# How a small helical binder meets its target

We start with a 66-residue minibinder that lays two helices and the loop between them against its target, the small subunit of the glycerol dehydratase reactivation factor from Brachyspira.

The target: MDIPSIIIYDLGNTDSKLMDQVLYGIEEEGIPYIFEKKEIGEYRDVKEASYKAAVASQLSVGVAADNEYIAVHYANLDENTPLFFYPVKSMNIQNMRSVGANSARLVKGIYFILND

The starting binder: PLPGETVEEAARARRIIIKAIARRLYGTEKLTSEQFQVVYRKARRFKVVYAASDLPFEEALDRFLA

The two are predicted to dock like this:
């Protein structure tokens, strides 16, 4: 019915330039995504939000970010153990783009870009 | 994805392979991220092996993991 897509939840108070890099990373890898801004307080944290995004995604991959953290989740993981989990303070344009790319690479089943 | 395979088909196939490997290695379908990294790498390798195999899925997987 709809195009199977990675689901991305923006939980609020995020840096739009960094969030744009996540989306660009997914686009560069050629996987469809759905980006949704969520109400502040709708989720406890990015671990919950990204897990629920992964469960809702027909591609089983979810991403969520707030002002503190970004998480990439997969429906097969325990909610509290996202595949990737980073403090936003430690991220730059290149790292955030790699988070997006790795979400798409998870869908493709290929190797991940290392964070160095 | 494999030639002629949609992104959705590839994602569904990968999840089936991941679950099957997870049960064999860890006795569970819900993995920690560390366990997932192991299973993910094996699933990638298995998909290539299975694409070239004439064996049924379960038999091919058992041989792959042996």
């Amino acid at each position: 019915m709809d195009i199977p897509s990675i689901i991305i939840y923006d939980l609020g108070n995020t840096d739009s330039k960094l969030m744009d890099q996540v989306l660009y990373g997914i686009e560069e890898e050629g996987i469809p995504y759905i980006f949704e801004k969520k109400e502040i307080g709708e989720y406890r944290d990015v671990k919950e939000a990204s897990y629920k995004a992964a469960v809702a995604s027909q591609l089983s991959v979810g991403v969520a970010a707030d002002n503190e953290y970004i998480a990439v989740h997969y429906a097969n993981l325990d909610e509290n153990t996202p595949l990737f989990f980073y403090p936003v303070k430690s991220m730059n344009i290149q790292n955030m783009r790699s988070v997006g790319a790795n979400s798409a690479r998870l869908v493709k089943g290929i190797y991940f870009i290392l964070n160095d | 994805p494999l030639p002629g395979e949609t992104v959705e088909e590839a994602a569904r196939a990968r999840r089936i392979i991941i679950k099957a490997i997870a049960r064999r290695l860890y006795g569970t379908e819900k993995l920690t991220s560390e366990q997932f990294q192991v299973v993910y790498r094996k699933a990638r390798r298995f998909k290539v092996v299975y694409a070239a195999s004439d064996l049924p899925f379960e038999e091919a997987l058992d041989r792959f993991l042996a």

On the binder's first helix, V7 rests against target I31 and L59, E8 against target P4, and I18 against target Y74. Binder R14 hydrogen-bonds to the target backbone at V107 and K108, and binder R15 to target S60. In the binder's loop, K30 and L31 add further hydrogen bonds. On its second helix, F36 sits among hydrophobic side chains, while Y40 and R44 lie along the target loop around G109 and I110.

All the structures and binding effects here are computed rather than measured, so they may be mistaken. In each round, a script mutates the best binder so far, which we call the reference.

## The middle of the first helix

Round 1 tries R14→I + A22→G, and the predicted verdict is beneficial. Binder I14 gives up the arginine's hydrogen bonds to target V107 and K108 but still touches target G109. Position 22 has no lasting contact before or after, while binder I18 and K19 now reach target N76. The helix may be settling a little differently, though we cannot credit either mutation alone. Both go into the reference.

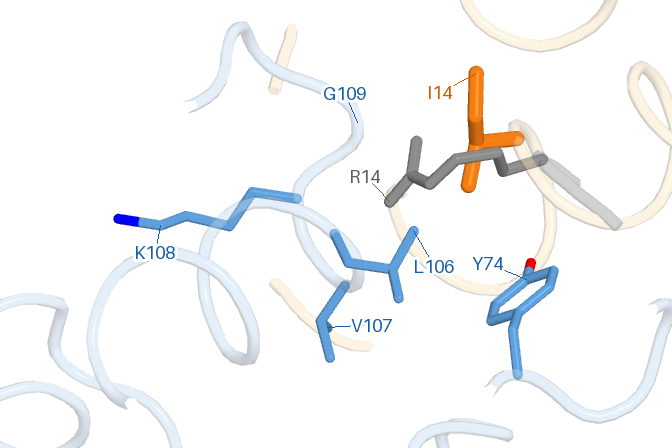
R14→I near target V107, K108 and G109, with the old side chain in gray, the new one in orange and target residues in blue. Here and below, any dashes link polar atoms that lie close in one sampled model; the text goes by what most predictions agree on, which may be fewer bonds.

## The aromatic face of the second helix

In round 2, F36→V shifts predicted binding sharply for the worse. Binder F36 nestles among target Y74, L77, L83 and L106, and with valine there the binder cannot be placed reliably. Valine is hydrophobic too, but is probably too short to span this patch. We keep F36.

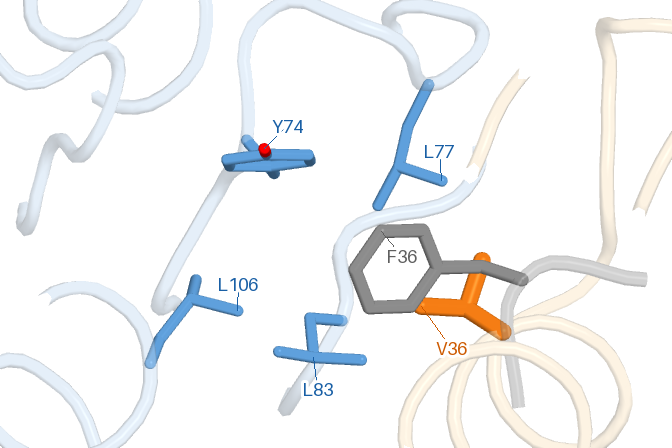
F36→V among target Y74, L77, L83 and L106.

Round 3, P1→Q + F36→W, is likely detrimental to binding relative to the reference. Binder P1 normally touches target K108, and F36 fills the patch we just saw. The variant's position on the target is uncertain, so we have no new contacts to read. Tryptophan may be too bulky, but losing the proline could also matter. Neither mutation stays.

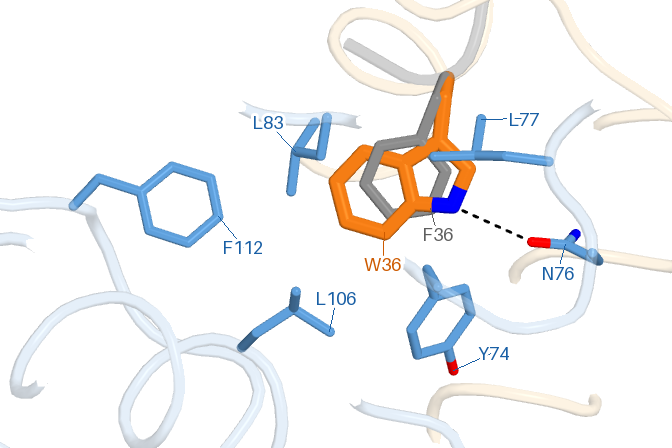
F36→W with target Y74, N76, L77, L83, L106 and F112.

Modelled with the target, round 4's Y40→G variant appears to be a much weaker binder. Binder Y40 hydrogen-bonds to the backbone of target R105 and I110, and lies against target L106, G109, I110 and F112. Glycine offers neither ring nor hydroxyl and tends to loosen a helix, any of which could explain why no convincing complex emerges. Y40 remains.

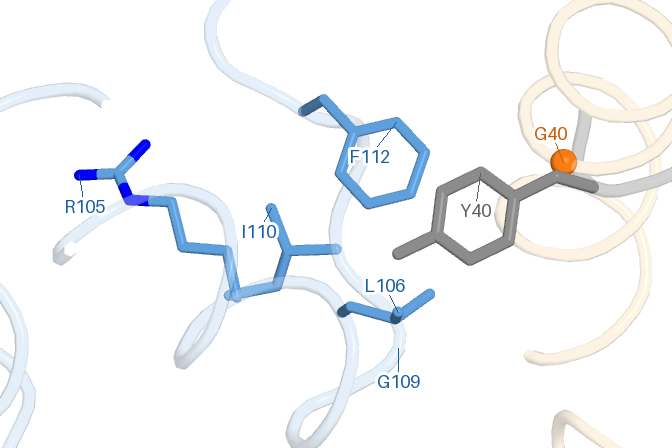
Y40→G beside target R105, L106, G109, I110 and F112.

## Along the first helix

Round 5 checks E8→R computationally, and it looks like a wash. Both side chains touch target P4, and arginine adds a hydrogen bond to target Q58. So the position seems to tolerate either charge, and an extra hydrogen bond need not pay, perhaps because water satisfies those groups about as well. The reference keeps E8.

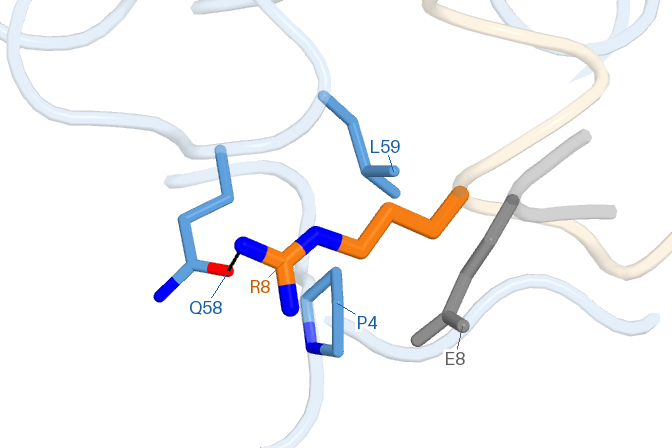
E8→R near target P4, Q58 and L59.

For R15→I in round 6, the computed verdict is detrimental. Binder R15 hydrogen-bonds to target S60, which an isoleucine side chain cannot do, and the variant finds no dependable placement. This spot plausibly suits a long, polar side chain, so we stay with arginine.

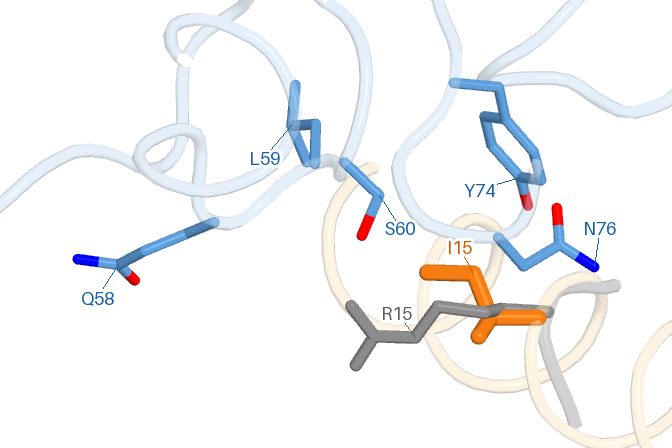
R15→I with target Q58, L59, S60, Y74 and N76.

Round 7 puts V7→W into the reference, and predicted binding shifts favorably. In that reference, the valine touches only target I31, whereas tryptophan covers target I31, P32, L59, V107 and K108. The broad ring probably fills a largely nonpolar surface that valine leaves open.

Elsewhere, binder A11 meets target V107, and binder E29 gains a backbone hydrogen bond with target N76. Binder E8 and I18 lose touch with target P4 and N76 respectively, and binder R15 loses its bond to target S60. We carry W7 forward.

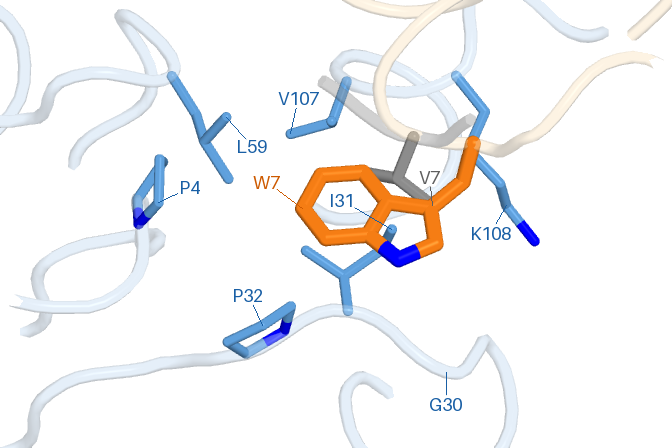
V7→W among target I31, P32, L59, V107 and K108.

## Around the target's Y111 and F112

Round 8's R44→A is likely to be very detrimental to binding. Binder R44 runs along target G109, I110 and Y111 and hydrogen-bonds to the backbone of that glycine. With alanine, no well-defined complex forms in the model, presumably because a methyl group cannot reach across this loop. We keep R44.

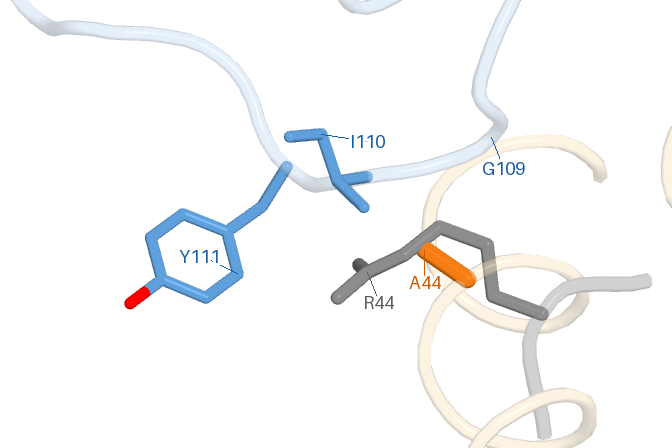
R44→A beside target G109, I110 and Y111.

In round 9, the modelled I18→W + Q37→W variant seems a far weaker binder. Beforehand, binder I18 rests on target Y74, and binder Q37 just grazes target L83 and F112. Afterwards, the binder's placement is unreliable. One or both large rings may crowd the interface, but we cannot tell which, and both are dropped.

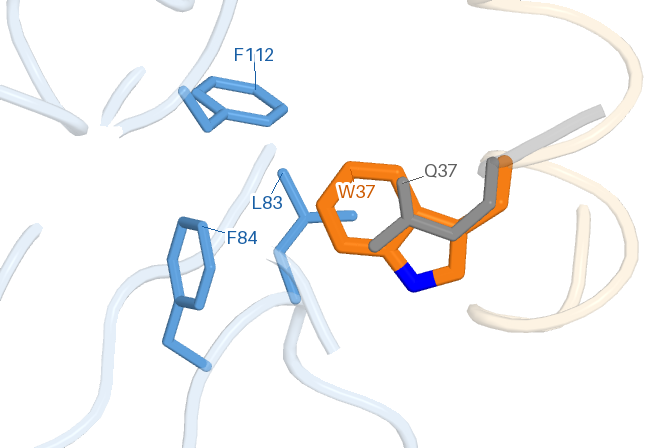
Q37→W near target L83, F84 and F112.

## The I31 patch and the G109 loop of the target

Round 10 tests W7→Y, which looks like a large upgrade in predicted binding. Tyrosine keeps the contacts with target I31, P32 and L59, gives up those with target V107 and K108, and hydrogen-bonds to the backbone of target P4. A smaller ring with a polar tip seems to match this nonpolar patch and the backbone at its edge.

It may also let the helix sit better. Binder E8 returns to target P4, binder R15 bonds to target S60 again, and binder A11 forms a backbone-to-backbone hydrogen bond with target V107. Binder R44 does lose its bond to target G109. Y7 enters the reference.

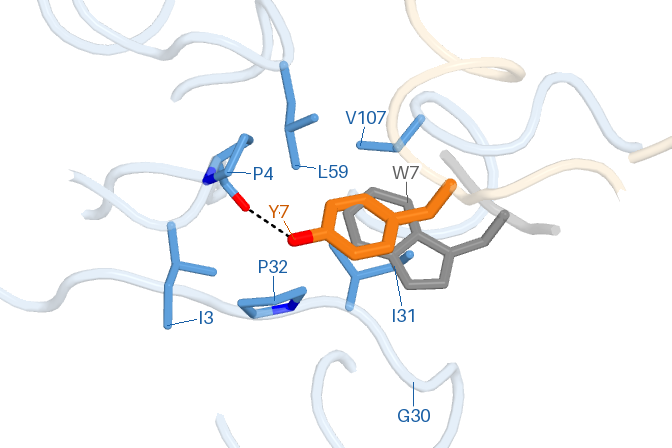
W7→Y with target P4, I31, P32, L59 and V107.

Round 11 brings R44→F, and the predicted verdict is strongly detrimental. Phenylalanine still touches target I110 and Y111 but misses target G109. At target N76, binder K19 gains a contact and binder E29 loses its backbone bond. Notice that the reference already lacks R44's hydrogen bond, so arginine's reach or charge is the more plausible loss. R44 stays.

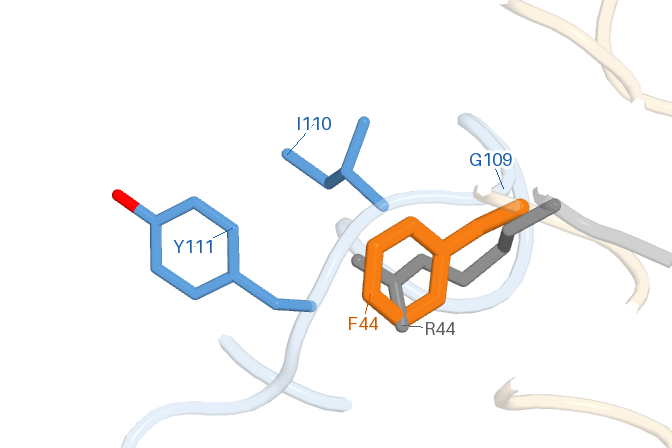
R44→F alongside target G109, I110 and Y111.

Placed in the reference in round 12, Y7→L moves computed binding steeply downward. Leucine touches only target I31, without the tyrosine's bond to target P4. Binder A11 loses its bond to target V107, and binder I14 and R15 come away from target G109 and S60 respectively. New contacts with target L59 and N76 apparently do not compensate. Hydrophobicity alone seems insufficient here, and we retain Y7.

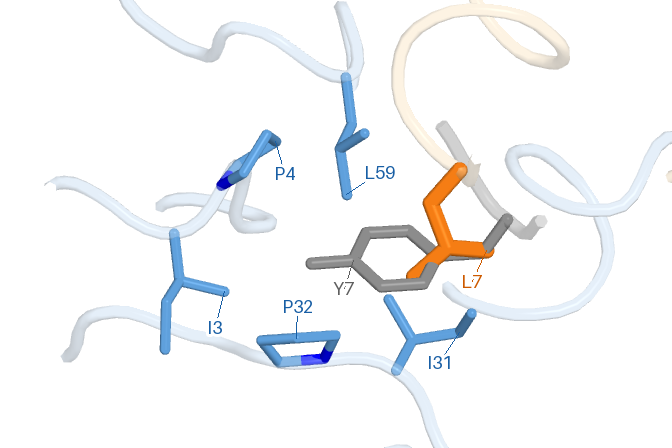
Y7→L among target I3, P4, I31, P32 and L59.

## The second helix and the connecting loop

Round 13, Q37→K + V48→A, is expected to benefit binding. Where the glutamine only brushes target L83 and F112, binder K37 settles against L83, perhaps using the nonpolar stem of its side chain. Position 48 makes no persistent contact either way. At target N76, binder K19 gains a contact and binder E29 loses a backbone bond. It is tempting to credit the lysine, but alanine favors helices and could help indirectly. Both join the reference.

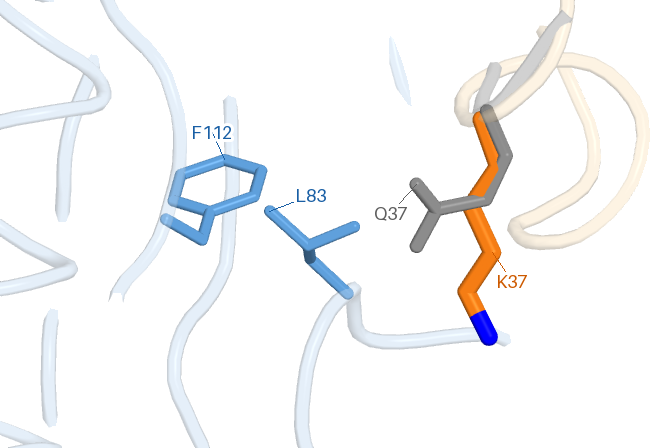
Q37→K beside target L83 and F112.

The K30→D variant of round 14 is, as modelled, a much weaker binder. Binder K30 hydrogen-bonds to target Y51 and the backbone of target A75, whereas aspartate merely skims target N76. Binder S33 also loses its backbone bond with target T81. A short, negative side chain probably cannot stand in for a long hydrogen-bond donor, so K30 is kept.

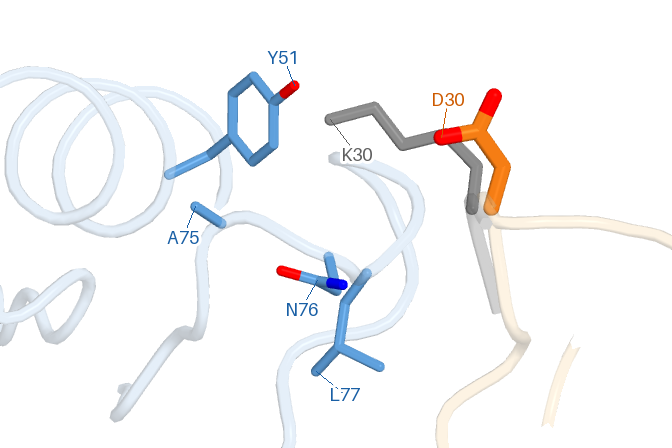
K30→D near target Y51, A75, N76 and L77.

Round 15 checks L31→I, and predicted binding looks about the same. Both residues make backbone-to-backbone hydrogen bonds with target N76 and D78, which probably explains why a similar side chain is tolerated. Binder K37 loses contact with target L83 at no evident cost, another reason for caution in crediting that contact. We leave L31 in place.

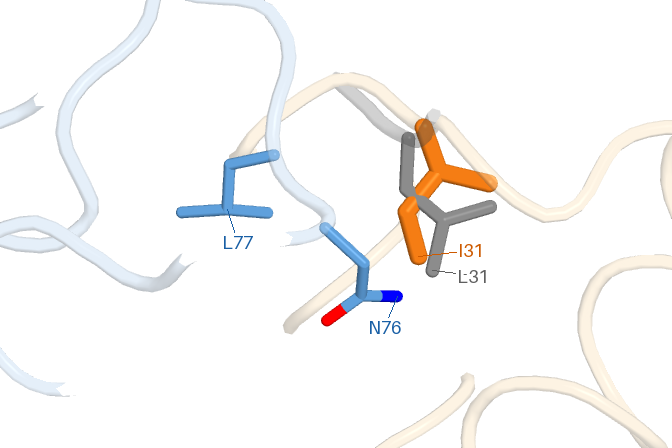
L31→I next to target N76 and L77.

## Across both helices

Round 16 tries Y7→R, with a computed verdict of strongly detrimental. Binder Y7 lies against target P4, I31, P32 and L59 and bonds to the P4 backbone, while the arginine variant has no trustworthy bound arrangement. Arginine can donate hydrogen bonds, but its charge and flexibility probably suit this nonpolar patch poorly. The reference is unchanged.

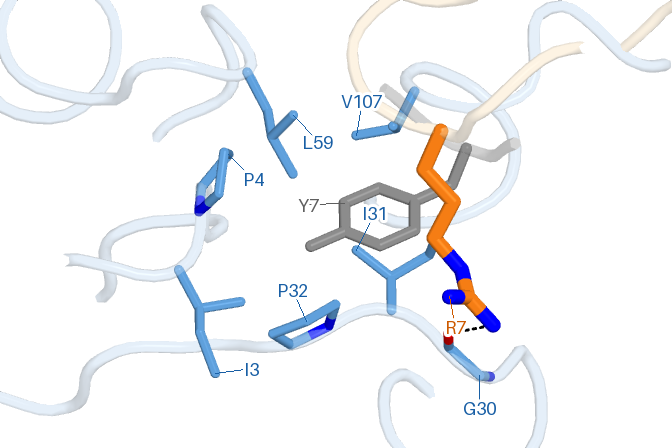
Y7→R with target I3, P4, I31, P32 and L59.

In round 17, F36→S shifts predicted binding far in the unfavorable direction. A small, polar serine replaces the ring that meets target Y74, L77, L83 and L106, and the binder no longer docks convincingly. Together with the valine result, this suggests the site needs substantial nonpolar bulk. F36 stays.

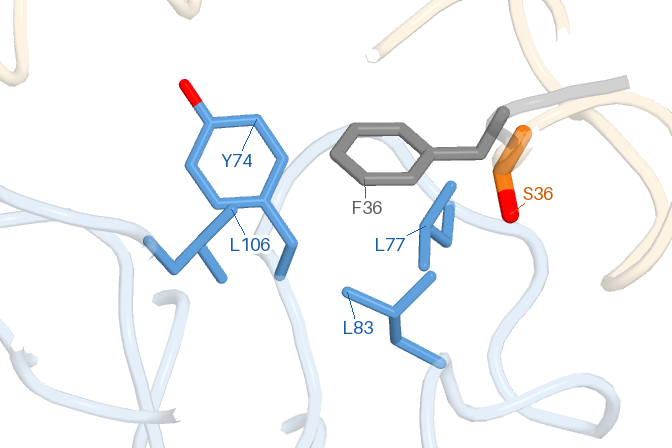
F36→S among target Y74, L77, L83 and L106.

Round 18, P1→R + R44→E, is likely to harm binding greatly. Binder P1 touches target K108 and I110, whereas R1 holds no stable contact. Binder E44 keeps target I110 and Y111 and even bonds to the Y111 backbone, but misses target G109, as phenylalanine does. Binder A10 and A11 also stop resting against target K108 and V107 respectively. Either mutation could be responsible, and neither is kept.

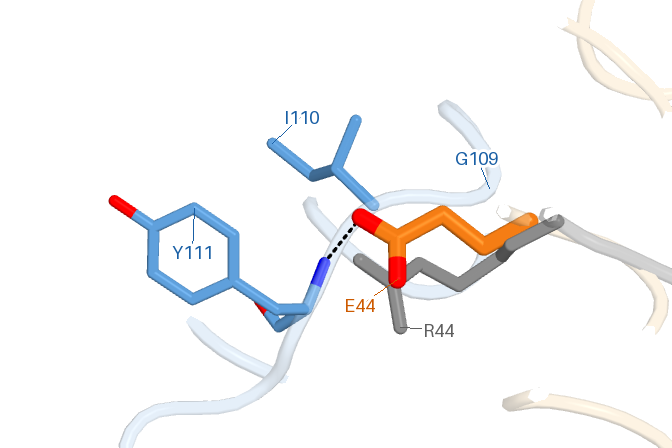
R44→E beside target G109, I110 and Y111.

## The whole interface

The best design overall is the reference from round 13, carrying V7→Y + R14→I + A22→G + Q37→K + V48→A. It is predicted to bind far better than the start, with a confidently modelled interface.

Its sequence: PLPGETYEEAARAIRIIIKAIGRRLYGTEKLTSEQFKVVYRKARRFKAVYAASDLPFEEALDRFLA

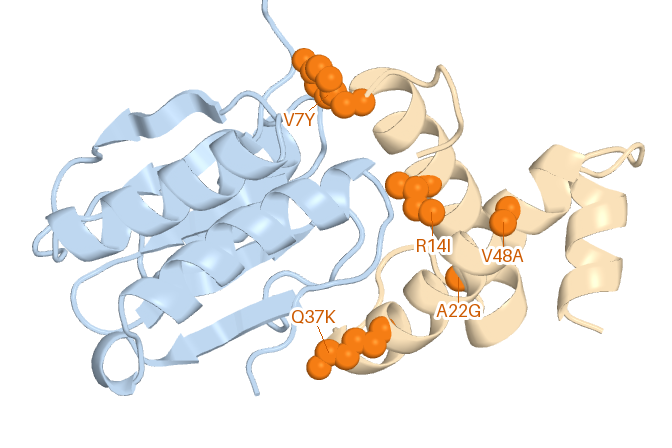
The whole final complex, with the target in pale blue, the binder in pale orange and side chains that differ from the start as orange spheres.

So what does this target want? The predictions favor three aromatic anchors on the binder. Tyrosine at 7 covers target I31, P32 and L59 and bonds to nearby backbone. Phenylalanine at 36 fills the patch formed by target Y74, L77, L83 and L106. Tyrosine at 40 combines packing with hydrogen bonds to the target backbone at R105 and I110.

Around those anchors, they favor long, positive side chains: binder R15 toward target S60, binder K30 toward target Y51 and A75, and binder R44 along target G109 to Y111. Binder positions 8 and 31 tolerate the substitutions tried, while I14, G22, K37 and A48 are supported only in the pairs in which they arrive.

The predictions argue against swapping an anchor's ring for a small, aliphatic or charged side chain, and against making those positive positions nonpolar or acidic. They also warn against bulk for its own sake: at binder position 7, tryptophan improves on valine, but the smaller, hydrogen-bonding tyrosine is favored far more.